A lone phenylalanine sits among the largely acidic side chains of a helical patch on dTTP/UTP pyrophosphatase from Bacteroidota. That patch is our target site, and facing it is an 84-residue minibinder.

Target sequence: MNLLHPLLLASNSPRRKELLAGLGLPFDVRVKEVREDFPEHLKRAAVAEFLASHKADAYAADIETEALITADTIVCLGDKILNKPQHDEEAFAMLRALSGTSHEVITGVCILTKQQKTVFHDVTKVYFKQLSDAEIDYYITHYKPYDKAGAYGIQEWIGMAGIERIEGSYYNVVGLPVQKLYQQLVELKVLTL

Starting binder: SSLDEIRELLEELLEEDDPDERHRIVERIEEAAEDASPADVVEAAEEALEANPDKGPLRRYGARRLLRKYRELEAEEDGDDDDN

Computed backbone of the complex, before any changes:
């Protein structure tokens, strides 16, 4: 595989770094502080795409030959967006709400070059079994999921013990839809085989 | 007293629907508990949960977490040779 543009990942997420590295692509990390506000009328995928696109705009003056990748992952229970919990009470409430039902994980991605800006998303439907209070207590206490939207990581114990199935990409739920990202990088001629 | 304050805060906790406010109430209970024995905190939390069996899991979570924490602390204090 040959890169025609040096890659920049605009994320400090260890999970996104591992996923992008899994494609066998060299990249550098460059992160700026960006406000994460979005218009109130936006719903679901439009929110994820807006946030990824908005992050990318902060880097426009910094790129020359590079392809910049931004991403934003949201957890949607219907139209409700579950952010990162700030404490255990909120984490418990989120996991209780996700228990015994399905929700959607949506990641927006932006690829920005000097020549063009491409925005897309991926959706994965996730099905939790009925979680007991003890199971939720155990997960929060031992895994401290405060850095994760919806208070969980599918790659952790709760995904193994509590997620019955998914419809869509596993990697999208982890934080980066690397299959769709790969396709877009090839289509944009950022990457050639 | 610290125990009276803990009991009042547990009553507030079990009626609170806002997770941010429940979190703040739990922090205040933990602060008051610095001046109380773990056994007294365990008793207060048990009494509050037993008096409120019909409260939903969200309202009860903080009291259950406090109960677990202070039972562990009580067990650490009871590590000497007493046969209590």
């Amino acid at each position: 595989m040959n890169l025609l543009h040096p890659l920049l990942l605009a994320s400090n997420s260890p999970r996104r770094k591992e996923l992008l590295a899994g494609l066998g692509l060299p990249f550098d990390v460059r992160v700026k502080e960006v406000r994460e506000d979005f218009p109130e009328h936006l719903k679901r995928a439009a929110v994820a795409e807006f946030l990824a696109s908005h992050k990318a705009d902060a880097y426009a003056a910094d790129i020359e030959t590079e392809a910049l990748i931004t991403a934003d992952t949201i957890v949607c229970l219907g139209d409700k967006i579950l952010n990162k919990p700030q404490h255990d009470e909120e984490a418990f409430a989120m996991l209780r709400a996700l228990s015994g039902t399905s929700h959607e994980v949506i990641t927006g991605v932006c690829i920005l070059t000097k020549q063009q800006k491409t925005v897309f998303h991926d959706v994965t439907k996730v099905y939790f079994k009925q979680l007991s209070d003890a199971e939720i207590d155990y997960y929060i206490t031992h895994y401290k999921p405060y850095d994760k939207a919806g208070a969980y990581g599918i790659q952790e114990w709760i995904g193994m013990a509590g997620i019955e199935r998914i419809e869509g990409s596993y990697y999208n739920v982890v934080g980066l839809p690397v299959q769709k990202l790969y396709q877009q990088l090839v289509e944009l001629k950022v990457l050639t085989l | 007293s610290s125990l009276d304050e803990i009991r009042e805060l547990l009553e507030e906790l079990l009626e609170e629907d806002d997770p941010d406010e429940r979190h703040r109430i739990v922090e205040r209970i933990e602060e008051a508990a610095e001046d109380a024995s773990p056994a007294d905190v365990v008793e207060a939390a048990e009494e509050a949960l037993e008096a409120n069996p019909d409260k939903g899991p969200l309202r009860r979570y903080g009291a259950r977490r406090l109960l677990r924490k202070y039972r562990e602390l009580e067990a650490e204090e009871d590590g000497d040779d007493d046969d209590n």

Nothing here is measured in an experiment; the structures and the effects on binding are all computed predictions.

The phenylalanine is the target's F92. Around it lie H87 in a loop, D88, E89, E90, A93 and R96 in its own helix, and D133, D137, I140 and T141 in another helical stretch. All of these belong to the target, and every lower number below belongs to the binder.

The binder's second helix brings P19, D20, R22 and H23 to the region of H87, E89 and E90. Its fourth sets P57, L58 and Y61 against F92, R65 against D88, and R64 and R68 opposite D137. Each mutant is made from the best design so far, called the reference, and compared with it.

## Positions 57 and 61

What happens with P57→A/Y61→Q, both in the fourth helix? The mutant is predicted to bind far worse. In the reference, P57 rests against F92, while Y61 lies across D88, E89 and F92 and hydrogen-bonds to D88. The mutant cannot be placed reliably on the target. Losing the rings that cover F92 is a plausible cause, though we cannot divide the blame between the edits.

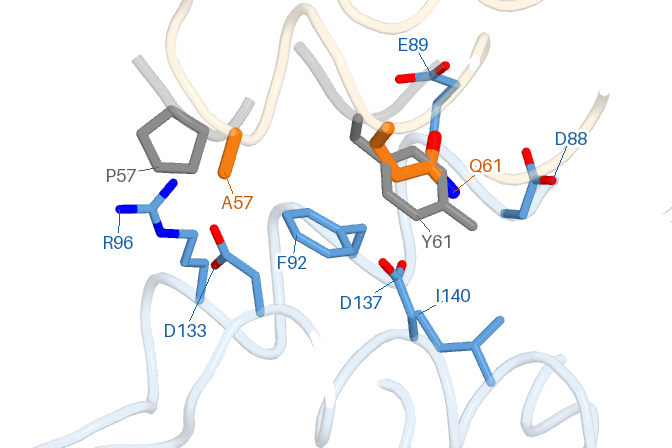
P57→A/Y61→Q near D88, E89 and F92, with old side chains in gray, new ones in orange and target residues in blue. The close-ups each come from a single predicted structure, whose polar contacts are dashed; only those that persist from model to model count as bonds in the text.

## Positions 9 and 58

How does L9→F/L58→V fare? It is a better predicted binder and becomes the reference. Position 9, in the first helix, has no lasting contact with the target before or after. Valine at 58 meets F92, A93 and R96 just as leucine does, while P19 gains contact with E90 and R68 settles against D137. A shorter hydrophobic side chain may let the binder sit closer, but F9 could also contribute indirectly.

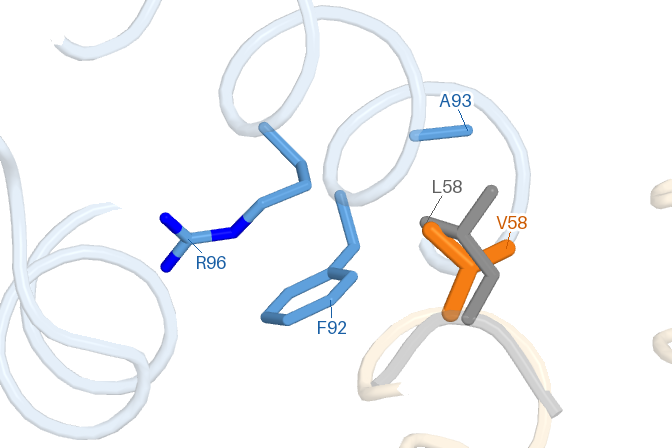
L58→V beside the target's F92, A93 and R96.

## Positions 64 and 68

What about R64→L/R68→T, farther along the fourth helix? This is a large predicted loss. The reference's arginines form salt bridges with D137, and R64 also leans on D133. Neither leucine nor threonine can offer a carboxylate an opposite charge, which may be why no dependable bound arrangement emerges.

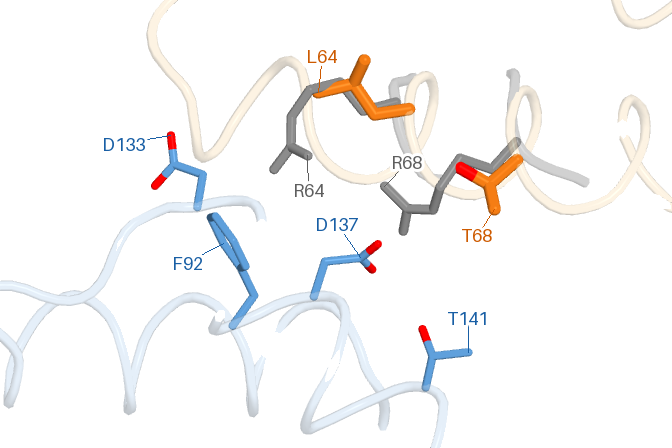
R64→L/R68→T with the target's D133, D137 and T141.

## Positions 19 and 64

Which way does P19→G/R64→K move things? The modelled interaction gets much weaker. Where proline sits against E89 and E90, glycine only grazes H87 and E89. Lysine keeps the positive charge, yet loses the bridge to D137 and merely brushes D133. Elsewhere, Y61 switches its hydrogen bond from D88 to D137, and packing is lost between P57 and R96 and between R68 and D137. The interface seems to shift, perhaps for want of proline's rigidity, arginine's reach, or both.

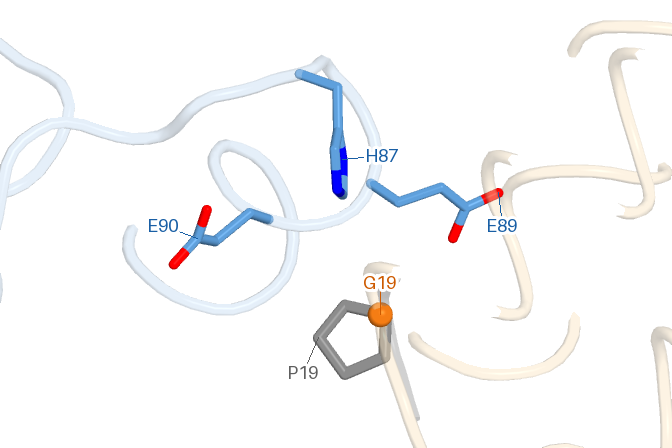
P19→G next to the target's H87, E89 and E90.

## Positions 22 and 67

What would you expect from R22→Q/L67→A? The pair is computed to be favorable, and both edits join the reference. Glutamine stays against E89 but gives up arginine's salt bridge, and E89 now takes a hydrogen bond from H23 and a salt bridge from R65. The hydrogen bonds from Y61 to D88 and from the G62 backbone to E89 disappear, as does R68's packing against D137. The new partners may suit E89 better, although position 67, in the fourth helix and without steady target contact, could share the credit.

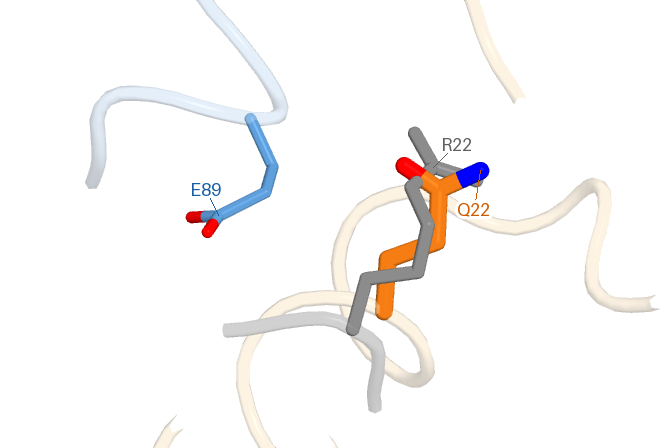
R22→Q facing the target's E89.

## Positions 19 and 61

Where does P19→L/Y61→R take us? To a far poorer predicted binder. The reference has P19 against E89 and E90 and Y61 spread over D88, E89 and F92, but the mutant's placement is too uncertain to read contacts from. Arginine may be a poor substitute for an aromatic ring even with acids nearby, or leucine may disturb the second helix.

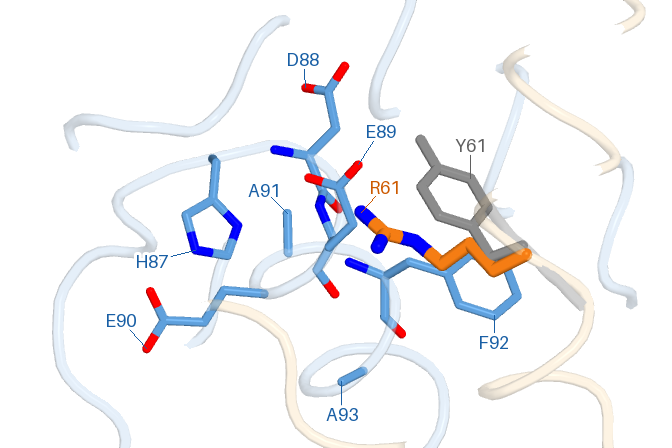
Y61→R laid onto the reference's pose, near the target's D88, E89 and F92.

## Positions 57 and 68

Does P57→R/R68→D help or hurt? It is computed to be strongly unfavorable. Arginine at 57 finds a salt bridge with D133, but gives up proline's contact with F92 and lies close to the positive R96. At 68, the bridge to D137 gives way to one acid beside another. Like charges meet at each edited position, and that probably outweighs the new pairing.

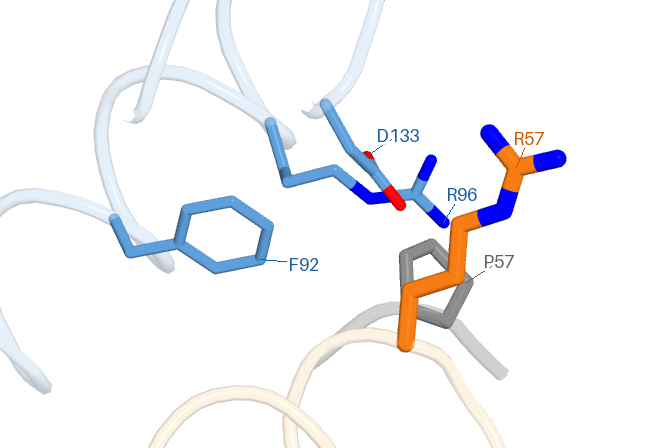
P57→R among the target's F92, R96 and D133.

## Positions 22 and 65

And if we make Q22→S/R65→M? This mutant is predicted to bind worse. The short serine hardly reaches E89, where glutamine makes firm contact. Methionine lacks arginine's bridges to D88 and E89 and only skims D137. V58 also parts from R96, and R68 loses its bridge to D137, suggesting that a looser hold around E89 is felt across the site.

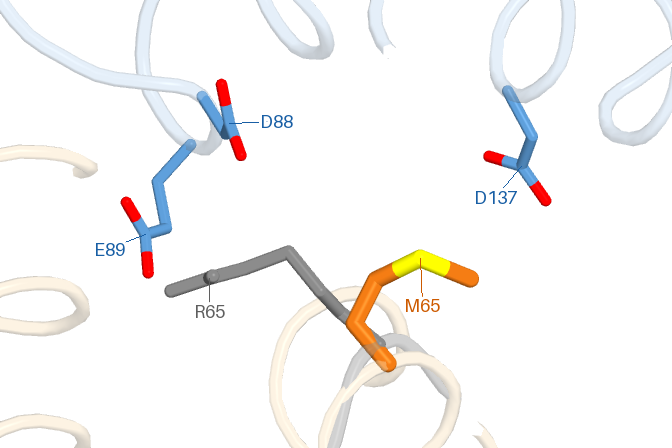
R65→M with the target's D88, E89 and D137.

## Positions 19 and 65

What comes of P19→S/R65→V? The predicted loss is large. The reference's proline contacts E89 and E90 and its arginine pairs with D88 and E89, whereas the mutant yields no trustworthy complex. Valine is short and uncharged, and serine leaves the backbone freer than proline does, so either edit could be responsible.

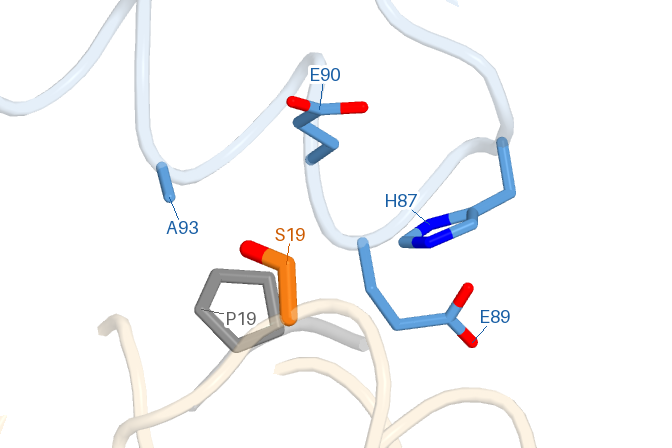
P19→S overlaid on the reference's pose, by the target's H87, E89 and E90.

## Positions 58 and 61

V58→T/Y61→F adds a hydroxyl at one position and removes one at another, so what is the balance? The modelled interaction gets weaker. Threonine keeps valine's neighbors, F92, A93 and R96, and phenylalanine keeps tyrosine's while adding D137. R64 comes to rest on D133, but R68 loses its salt bridge to D137. That loss, or a polar group beside F92, may account for the result, since the packing at the edited positions explains little.

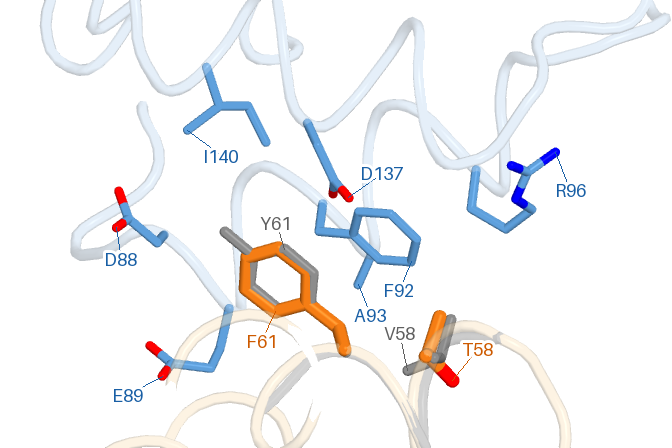
V58→T/Y61→F amid the target's D88, E89, F92, A93, R96 and D137.

## Positions 23 and 58

How about H23→L/V58→A? The mutant is predicted to bind much worse. In the reference, H23 touches H87 and hydrogen-bonds to E89, and V58 covers F92, A93 and R96. With the edits, the binder has no convincing position on the target. Leucine's side chain cannot make that hydrogen bond and alanine offers less hydrophobic surface, and either shortfall might matter.

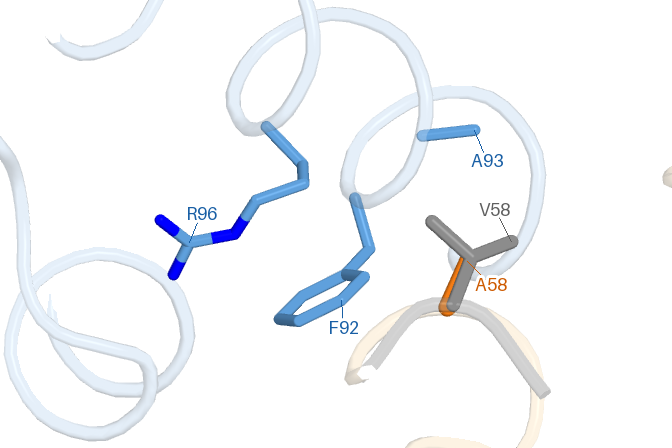
V58→A placed on the reference's pose, alongside the target's F92, A93 and R96.

## Positions 19 and 68

What is your guess for P19→E/R68→A? It is a much poorer predicted binder. Glutamate retains proline's contacts with E89 and E90 and even reaches A93, but alanine has no lasting contact to replace the bridge to D137, and Q22 slips off E89. Both edits make the binder more negative, which presumably suits this acidic surface badly.

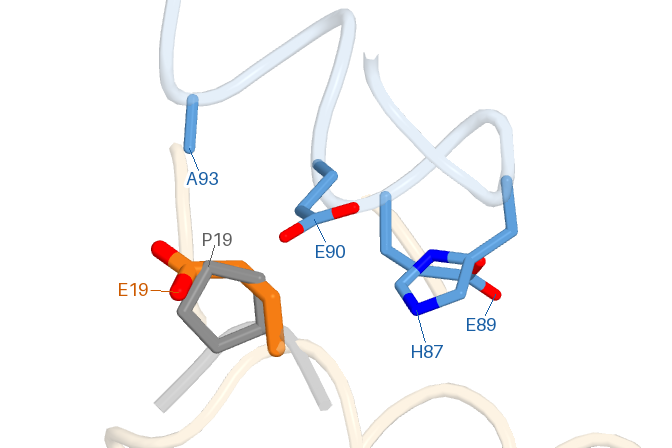
P19→E near the target's E89, E90 and A93.

## Positions 22 and 80

What does Q22→H/D80→G do? Predicted binding is about the same, so the reference stands. Histidine lies against E89 as glutamine does, and position 80, late in the fourth helix, makes no steady target contact in either form. P19 picks up A93 while V58 lets go of R96, changes that may roughly cancel.

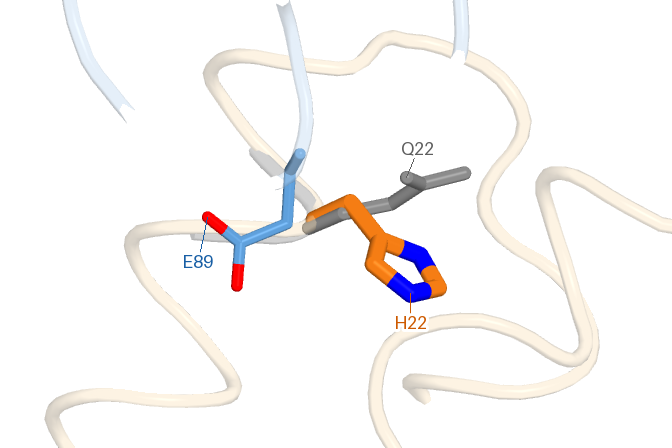
Q22→H beside the target's E89.

## Positions 22 and 63

And with a different partner edit, as Q22→H/A63→P? Again the modelled interaction is essentially unchanged, and neither edit is kept. Histidine preserves the contact with E89, and neither residue at 63 engages the target. Proline usually strains a helix, and the contacts do not explain why the fourth helix tolerates it here.

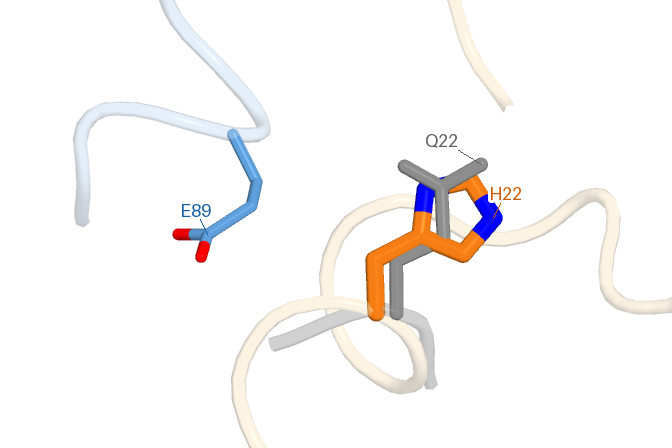
Q22→H in this mutant, shown with the target's E89.

## Positions 64 and 68 again

How does the target respond to R64→E/R68→Y? The pair is computed to be highly unfavorable. The bridges to D137 vanish, with glutamate finding no stable partner and tyrosine just brushing T141. R65 gains a hydrogen bond to T141, but Q22 leaves E89, and P57 and V58 lift off F92. The arginines may therefore help hold the rest of the interface in place.

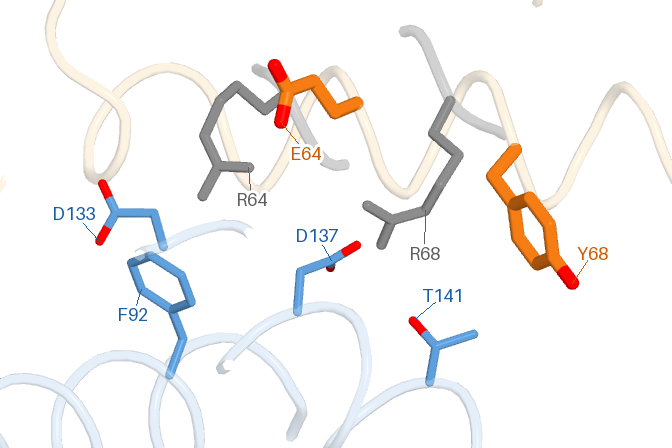
R64→E/R68→Y with the target's F92, D133, D137 and T141.

## Positions 65 and 68

What follows from R65→I/R68→Q? The modelled interaction becomes far weaker. Isoleucine trades the bridges to D88 and E89 for a glancing touch on D137, while glutamine loses R68's bridge to D137 and finds nothing steady instead. The likely cost is the removal of long, positive side chains from opposite these acids.

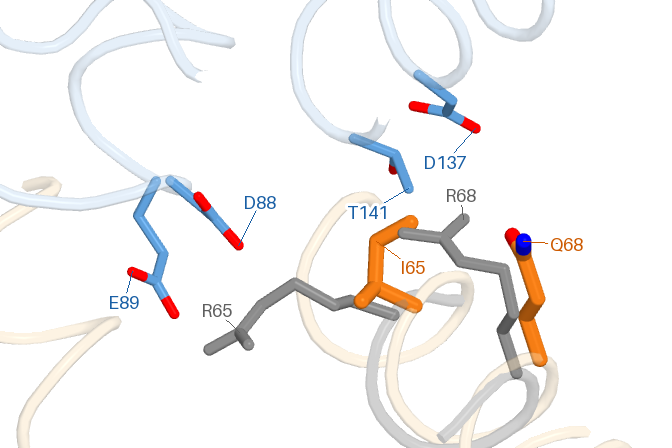
R65→I/R68→Q near the target's D88, E89, D137 and T141.

## What this target wants

The best design overall carries L9→F/R22→Q/L58→V/L67→A. It is predicted to bind better than the start, and its interface is modelled with confidence.

Final binder: SSLDEIREFLEELLEEDDPDEQHRIVERIEEAAEDASPADVVEAAEEALEANPDKGPVRRYGARRLARKYRELEAEEDGDDDDN

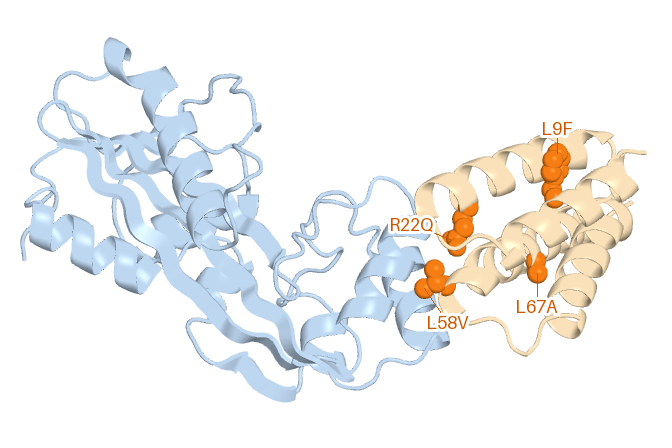
The whole final complex, with the target in pale blue, the binder in pale orange and side chains that differ from the start as orange spheres.

The predictions favor a hydrophobic cover for the target's F92, made of proline at 57, valine at 58 and tyrosine at 61. Beside it they favor arginines, at 64 and 68 for D137 and at 65 for D88 and E89. On the second helix, the preferred arrangement has P19 against E89 and E90 and H23 hydrogen-bonded to E89, while D20, never edited, hydrogen-bonds to H87. Position 22 appears not to need a salt bridge, with glutamine and histidine serving about equally.

The predictions disfavor mutants that replace those arginines, exchange the prolines at 19 or 57, set new like charges together, or make the cover over F92 sparse or polar. Because the edits come in pairs, each preference for a single position remains an inference. Together they point to a compact nonpolar patch over F92, bordered by long, positive side chains that reach the target's acids.